# Mutations in an antibody Fv against a Flavobacteriaceae sorting domain

An exposed loop valine marked the modelled binding site on the target, a secretion system C-terminal sorting domain-containing protein from Flavobacteriaceae. All structures and binding outcomes here were computed, and none was measured.

Target sequence: MIFSGTLGTNTQSESQFAVYPNPASKGYVNITSKVAGAKNVSIFDVLGKQVVKTTLIGDRLDISKLNSGVYIVKIEQGKTSTTKKLVVK

Starting Fv: VH: QVQLVQSGGEVKKPGASVKVSCKASGYTFNIYYVSWVRQAPGQGLEWMGWIIVMLDATNYEQKFQGRVTMTTDTSTGTAYMELRSLTSDDTAVYYCARGNGTDDNLLLRRLMKVWGQGTTVTVSS VL: DIQLTQSPDSLAVSLGERATINCKSSQSLYDSDYGVNLLAWYQQKPGQPPKLLIYWASTRASGVPDRFSGSGSGTDFTLTISSLQAEDVAVYYCQQLGGASETFGGGTKVDIK

Here is the predicted structure of the unmutated complex.
């Protein structure tokens, strides 16, 4: 028996990207992708102010200038876009 | 088009708590601000705070710090505002509001473009 | 903390005439990173939730008639209704988004004279 139903979700493709360590405590994070190539990375504070904007070629992103707190990381690669929580200690 | 539907009105006694729900007609695996605003009878709008959906990061107006808790349930697309230790001064219509999820600029998502219908909370002895 | 003062508290304007509402902020609302003033205007008709009219001081929200306009910068802002219509009878609020708190002005009631 095949159950047919349309799942109308707005789920993004989170499994393509990983951000670690999170919490970050040593002034950097790794942002990895299942797809090779550069990633466009933006980081925002909780008031929506952009505090980082870069094209990341490797995986390691310097965040040593960020104050401790909660941040929003937007990662774009090709047509895939993902938003993740980042905690900086 | 997103619609926000709030829970029904409530009558409470002083010292009780109230928890108001705010359900979006659609939901996304994305970041939205849900703001809470109240309006006492015959009075202006009073900002209570916001919560960022998926992050559970909150920002409360100082007046409510310690008495308010804002939460979300991303599986149902529902936001909640709980106000504790109620007094008659808390009698008001409570609104939820959010920005439009189509904006790439997170500052634009802080705007209150869509409002719920309001939930009347009456606190009387 | 940022305080907003609206003036006048109320006004009566003849149909078709101009209505002008002022909002003054205790601190500048200009955000130099984004080049905008972090101020919004809302309309609230009796028995209804508020409706966004203007954001970033001067940008009209979608579906808002062009008789509504916003102007000003820094600390001094104005909402103008160029030709008042019967359906514009409402209370109007400014809101600042310049700080973590996103407070509202006290409101201005607009009636037909």

That valine, V46, began a loop running to Q50, beside strands carrying F44, V70, I72 and T83 to K85. Numbering is sequential along each chain, not an antibody scheme. Binder residues are labelled VH or VL, and unlabelled residues are the target's. Each trial was compared with the parent, the best design so far.

## Trial 1: VH Y to M at position 33

Changing VH Y to M at position 33 was predicted to destabilize binding. In CDR-H1, the tyrosine had rested against V46 and hydrogen-bonded to its backbone. Methionine lacks both ring and hydroxyl, and the variant had no reliable pose.

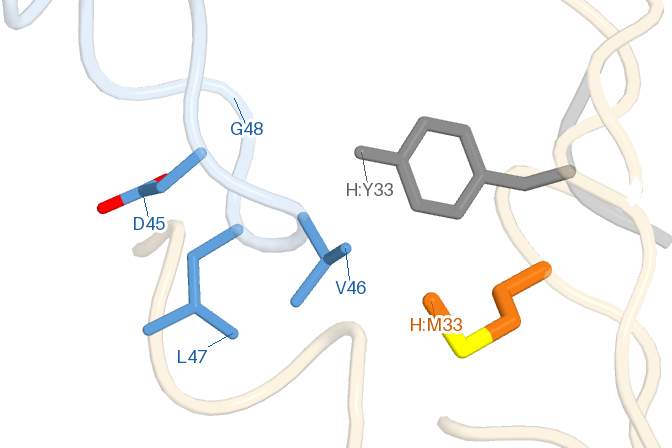
VH Y to M at position 33 near V46, with the old side chain gray, the new one orange and target residues blue. Each close-up shows one of several predicted models, with close polar atoms joined by dashes; the text goes by what most predictions agree on, which may be fewer bonds.

## Trial 2: VH Y to F at position 33, A to P at position 57

Relative to the parent, VH Y to F at position 33 with A to P at position 57 weakened the predicted interaction. Phenylalanine removed the hydroxyl able to bond to the V46 backbone, while proline replaced a CDR-H2 alanine that grazed V46. No dependable pose emerged, and either mutation could have been responsible.

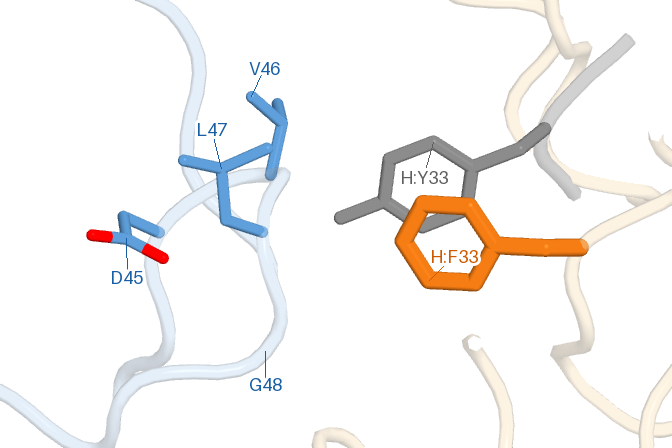
VH Y to F at position 33, with target residues D45 to G48.

## Trial 3: VH L to D at position 107

With VH L to D at position 107, the target was expected to be held more weakly. This CDR-H3 leucine had lain against G48. The new pose was uncertain, but a carboxylate probably suited that uncharged stretch of backbone poorly.

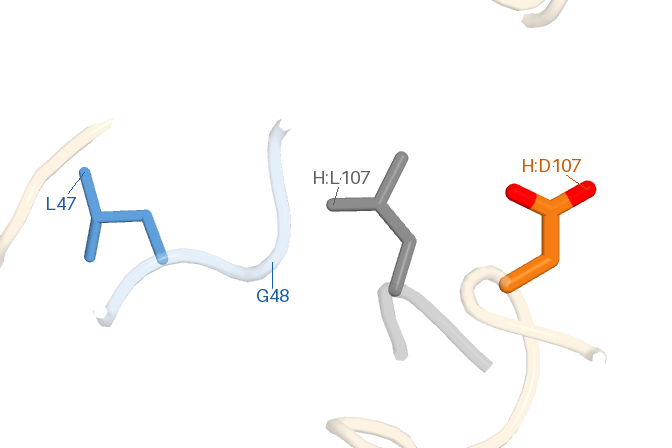
VH L to D at position 107, overlaid on the parent's pose, with L47 and G48.

## Trial 4: VH L to R at position 55

The computed effect of VH L to R at position 55 was destabilizing. The CDR-H2 leucine had contacted I72 and K85, with a backbone hydrogen bond to the latter. Arginine gave no credible pose, perhaps because it brought positive charge near a lysine and fitted I72 less well.

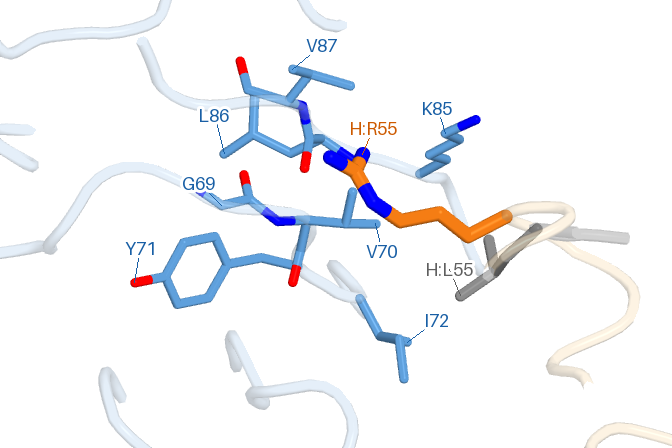
VH L to R at position 55, overlaid on the parent's pose, near V70, I72 and K85.

## Trial 5: VH F to V at position 29, R to K at position 110

Combining VH F to V at position 29 and R to K at position 110 made the predicted interaction weaker. The phenylalanine had no persistent target contact, whereas the CDR-H3 arginine lay against L47 and hydrogen-bonded to its backbone. Shorter lysine may not have reproduced that bond, but the pose was unresolved and neither mutation was isolated.

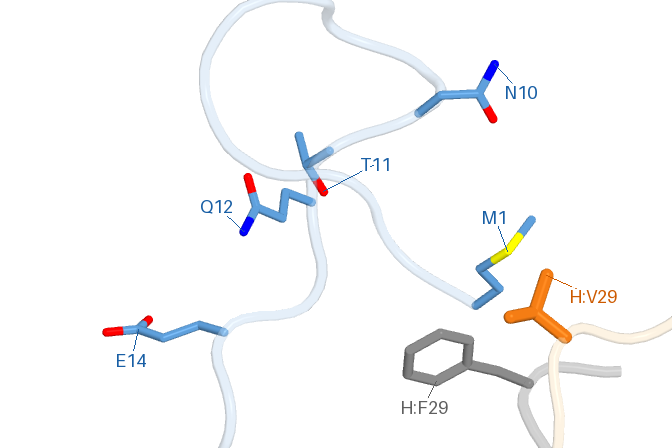
VH F to V at position 29, with M1, N10, T11, Q12 and E14.

## Trial 6: VH A to I at position 57, N to S at position 105

With VH A to I at position 57 and N to S at position 105, the model predicted a tighter hold. Where alanine had only brushed V46, isoleucine reached V46, V70 and K85. Position 105 made no steady contact before or after.

The pose shifted, and VH L55 traded packing against K85 for T83 and K84, while VH I52 lost its packing on V46 and VH L107 on G48. Added hydrophobic bulk plausibly helped, though the mutations were not separated. Both entered the parent.

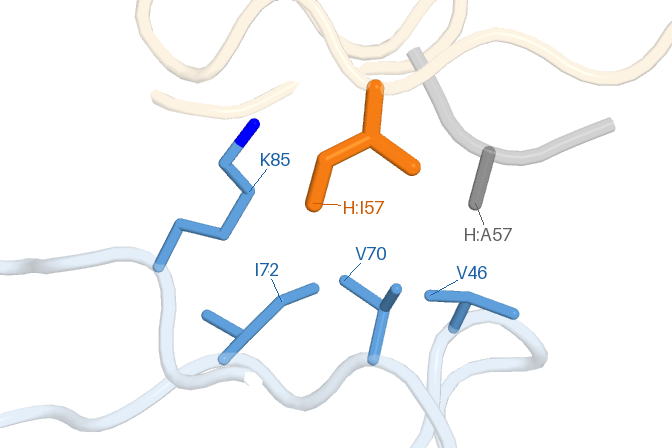
VH A to I at position 57, with V46, V70, I72 and K85.

## Trial 7: VH L to K at position 55

Changing VH L to K at position 55 was predicted to be strongly destabilizing. The leucine now sat against I72, T83 and K84. Like arginine, lysine left the pose undetermined, suggesting that positive charge was unwelcome on a hydrophobic patch bordered by lysines.

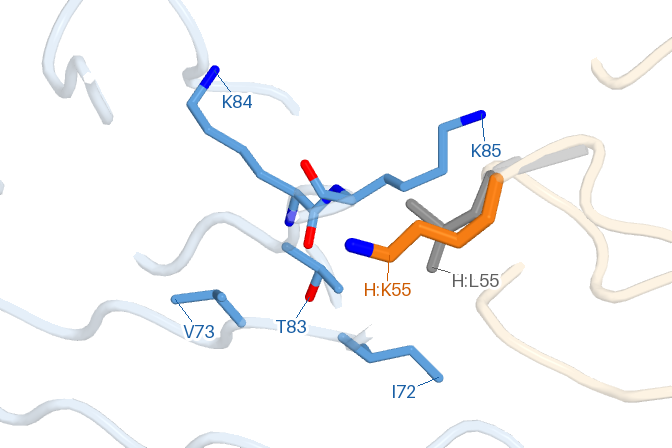
VH L to K at position 55, overlaid on the parent's pose, near I72, T83, K84 and K85.

## Trial 8: VH L to I at position 55, R to K at position 110

Against the parent, VH L to I at position 55 with R to K at position 110 gave a far weaker predicted interaction and no reliable pose. Isoleucine branches nearer the backbone and may have fitted I72, T83 and K84 differently. Lysine again replaced the arginine bonded to L47, so the cause remained ambiguous.

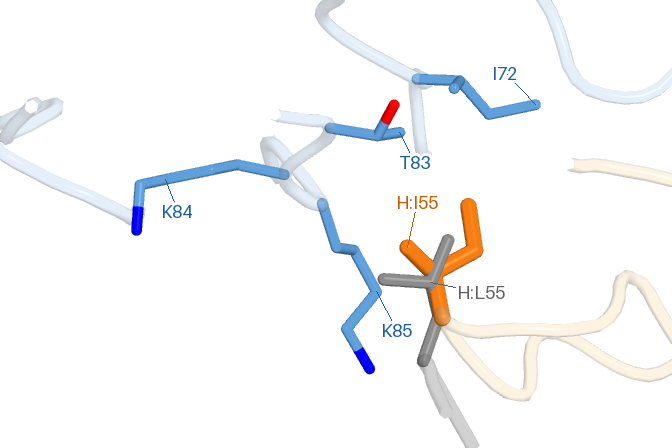
VH L to I at position 55, with I72, T83, K84 and K85.

## Trial 9: VH L to A at position 107

With VH L to A at position 107, a looser hold was expected. The leucine now only skimmed L47 and G48, which hardly explained the loss, and the variant's pose was uncertain. Both aspartate and alanine removed hydrophobic bulk, which may have supported CDR-H3.

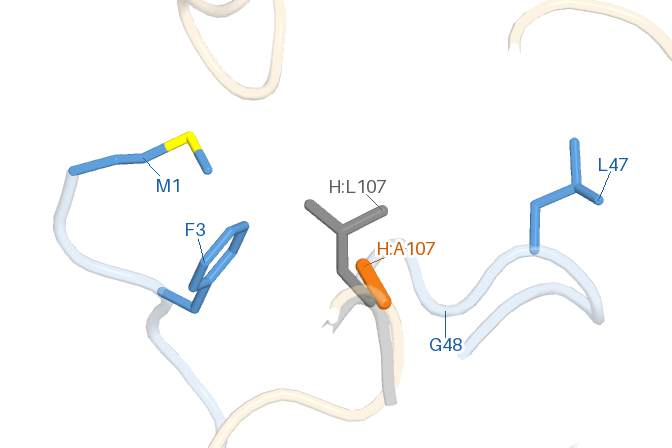
VH L to A at position 107, overlaid on the parent's pose, with M1, F3, L47 and G48.

## Trial 10: VH N to D at position 30, D to P at position 104

The pairing of VH N to D at position 30 and D to P at position 104 was computed to stabilize binding. The asparagine had grazed L7, and neither new residue touched the target steadily. Contacts did not explain the gain, although proline might have stiffened CDR-H3. Both mutations were carried forward.

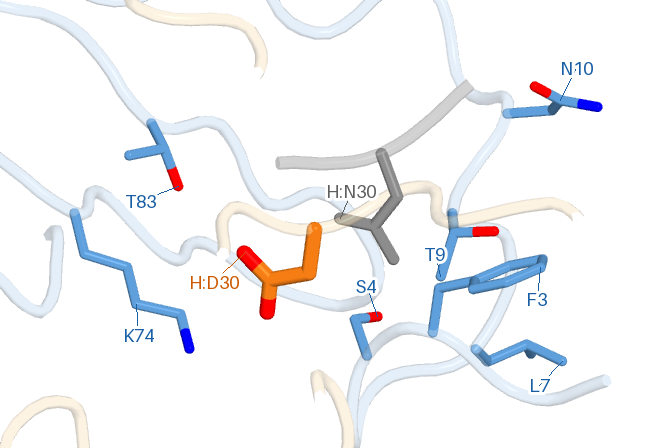
VH N to D at position 30, with nearby residues including L7, K74 and T83.

## Trial 11: VH Y to V at position 27, L to N at position 55, I to A at position 57

Together, VH Y to V at position 27, L to N at position 55 and I to A at position 57 greatly weakened the predicted interaction. The tyrosine had no stable contact, but the leucine had covered I72, T83 and K84, and the isoleucine V70 and K85. No dependable pose remained. Polar asparagine and small alanine probably stripped hydrophobic cover from the strands, though individual effects were unknown.

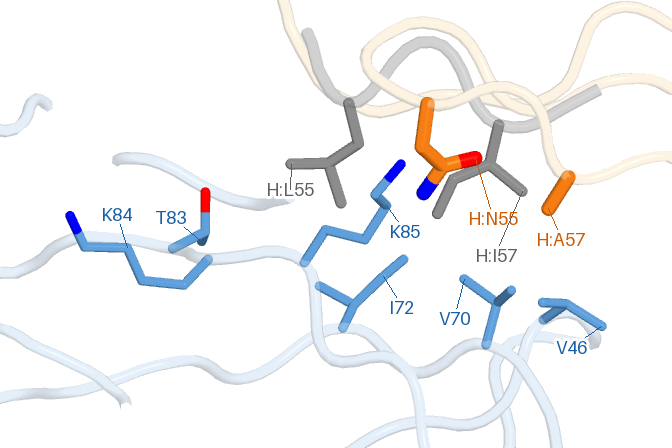
VH L to N at position 55 and I to A at position 57, near V70, I72 and T83 to K85.

## Trial 12: VH I to P at position 31, VL Y to F at position 30, VL L to Y at position 38

With VH I to P at position 31, VL Y to F at position 30 and VL L to Y at position 38, the target was predicted to be held more tightly. In a shifted pose, proline kept the isoleucine's contact with T83 but not I72. VL position 30 still lacked steady contact, while VL Y38 newly brushed K49. These small changes singled out no cause, and all three mutations joined the parent.

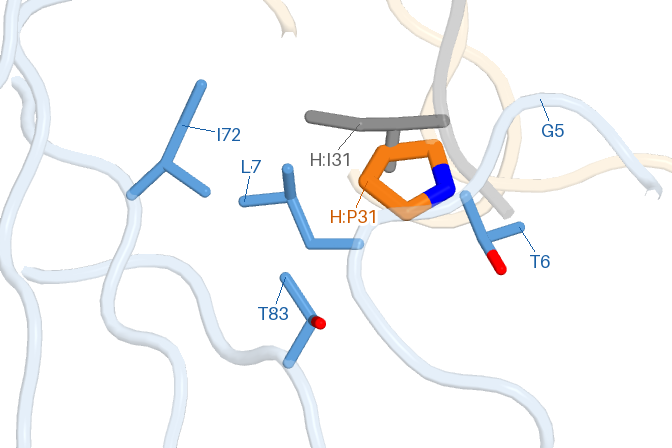
VH I to P at position 31, near L7, I72 and T83.

## Trial 13: VH F to S at position 29

Changing VH F to S at position 29 was roughly neutral for predicted binding. In this parent the ring leaned on F3. Serine lost that contact as the pose moved, suggesting it had contributed little. The parent was retained.

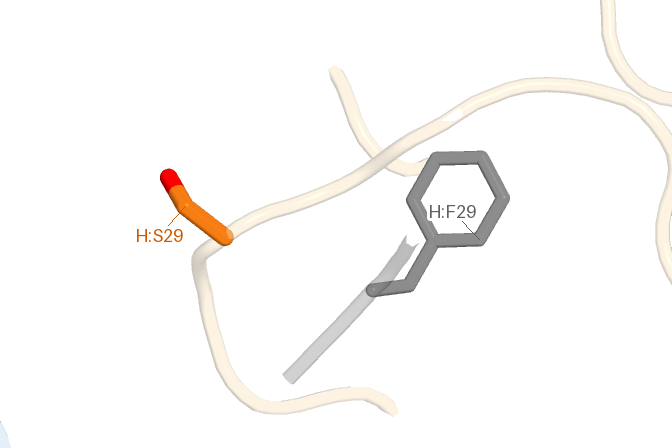
VH F to S at position 29, with the parent overlaid on the new pose and no target residue near enough to draw.

## Trial 14: VH D to E at position 103

Relative to the parent, VH D to E at position 103 strengthened the predicted interaction. The mutation lengthened a CDR-H3 side chain without changing its charge, and the pose shifted. Neither residue contacted the target steadily, leaving the gain unexplained. The glutamate was adopted.

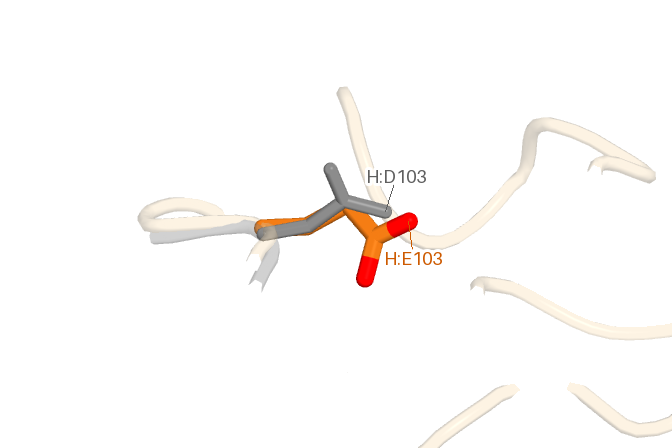
VH D to E at position 103, with the parent overlaid on the new pose and no target residue within drawing range.

## Trial 15: VH F to Y at position 29, VL D to L at position 31

With VH F to Y at position 29 and VL D to L at position 31, a weaker hold was expected. Neither aromatic residue made steady contact. The CDR-L1 aspartate had formed a salt bridge with K49, which leucine could not replace, and the pose shifted. That loss was the likelier cause, though it was not isolated.

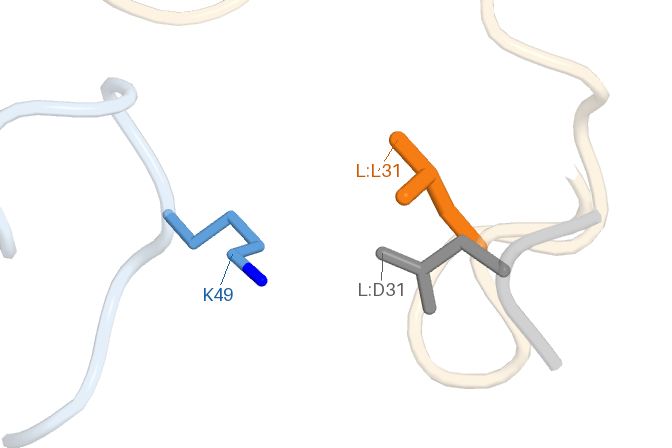
VL D to L at position 31, with K49.

## Final design and target preferences

The best design came from trial 14 and was predicted to bind far better than the start, with a confidently modelled interface. It carried VH D30, P31, I57, E103, P104 and S105, plus VL F30 and Y38.

Final Fv: VH: QVQLVQSGGEVKKPGASVKVSCKASGYTFDPYYVSWVRQAPGQGLEWMGWIIVMLDITNYEQKFQGRVTMTTDTSTGTAYMELRSLTSDDTAVYYCARGNGTEPSLLLRRLMKVWGQGTTVTVSS VL: DIQLTQSPDSLAVSLGERATINCKSSQSLFDSDYGVNYLAWYQQKPGQPPKLLIYWASTRASGVPDRFSGSGSGTDFTLTISSLQAEDVAVYYCQQLGGASETFGGGTKVDIK

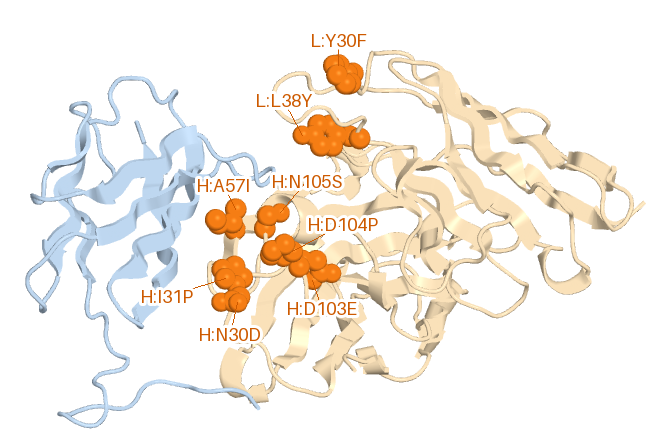
The final complex, with the target pale blue, the binder pale orange and mutated side chains as orange spheres.

On the strands, the predictions favored hydrophobic side chains: VH L55 on I72, T83 and K84, VH I57 on V70, I72 and K85, and VH L106 on F44 and I72. VH P31 added contact with T83.

At the loop, they favored aromatic and bulky residues together with hydrogen bonds to backbone. VH Y33 bonded to V46 and G48, while VH W50, R110 and L107 lay against V46, L47 and G48, respectively. K49 was met by an acid, VL D31, and by the rings of VL Y34 and Y38, with VL Y34 also bonding to the Q50 backbone.

The predictions most clearly disfavored positive charge at VH position 55, aspartate or alanine at VH position 107, and methionine at VH position 33. Replacing VH R110 or VL D31 also appeared unfavorable, but only in combined mutations.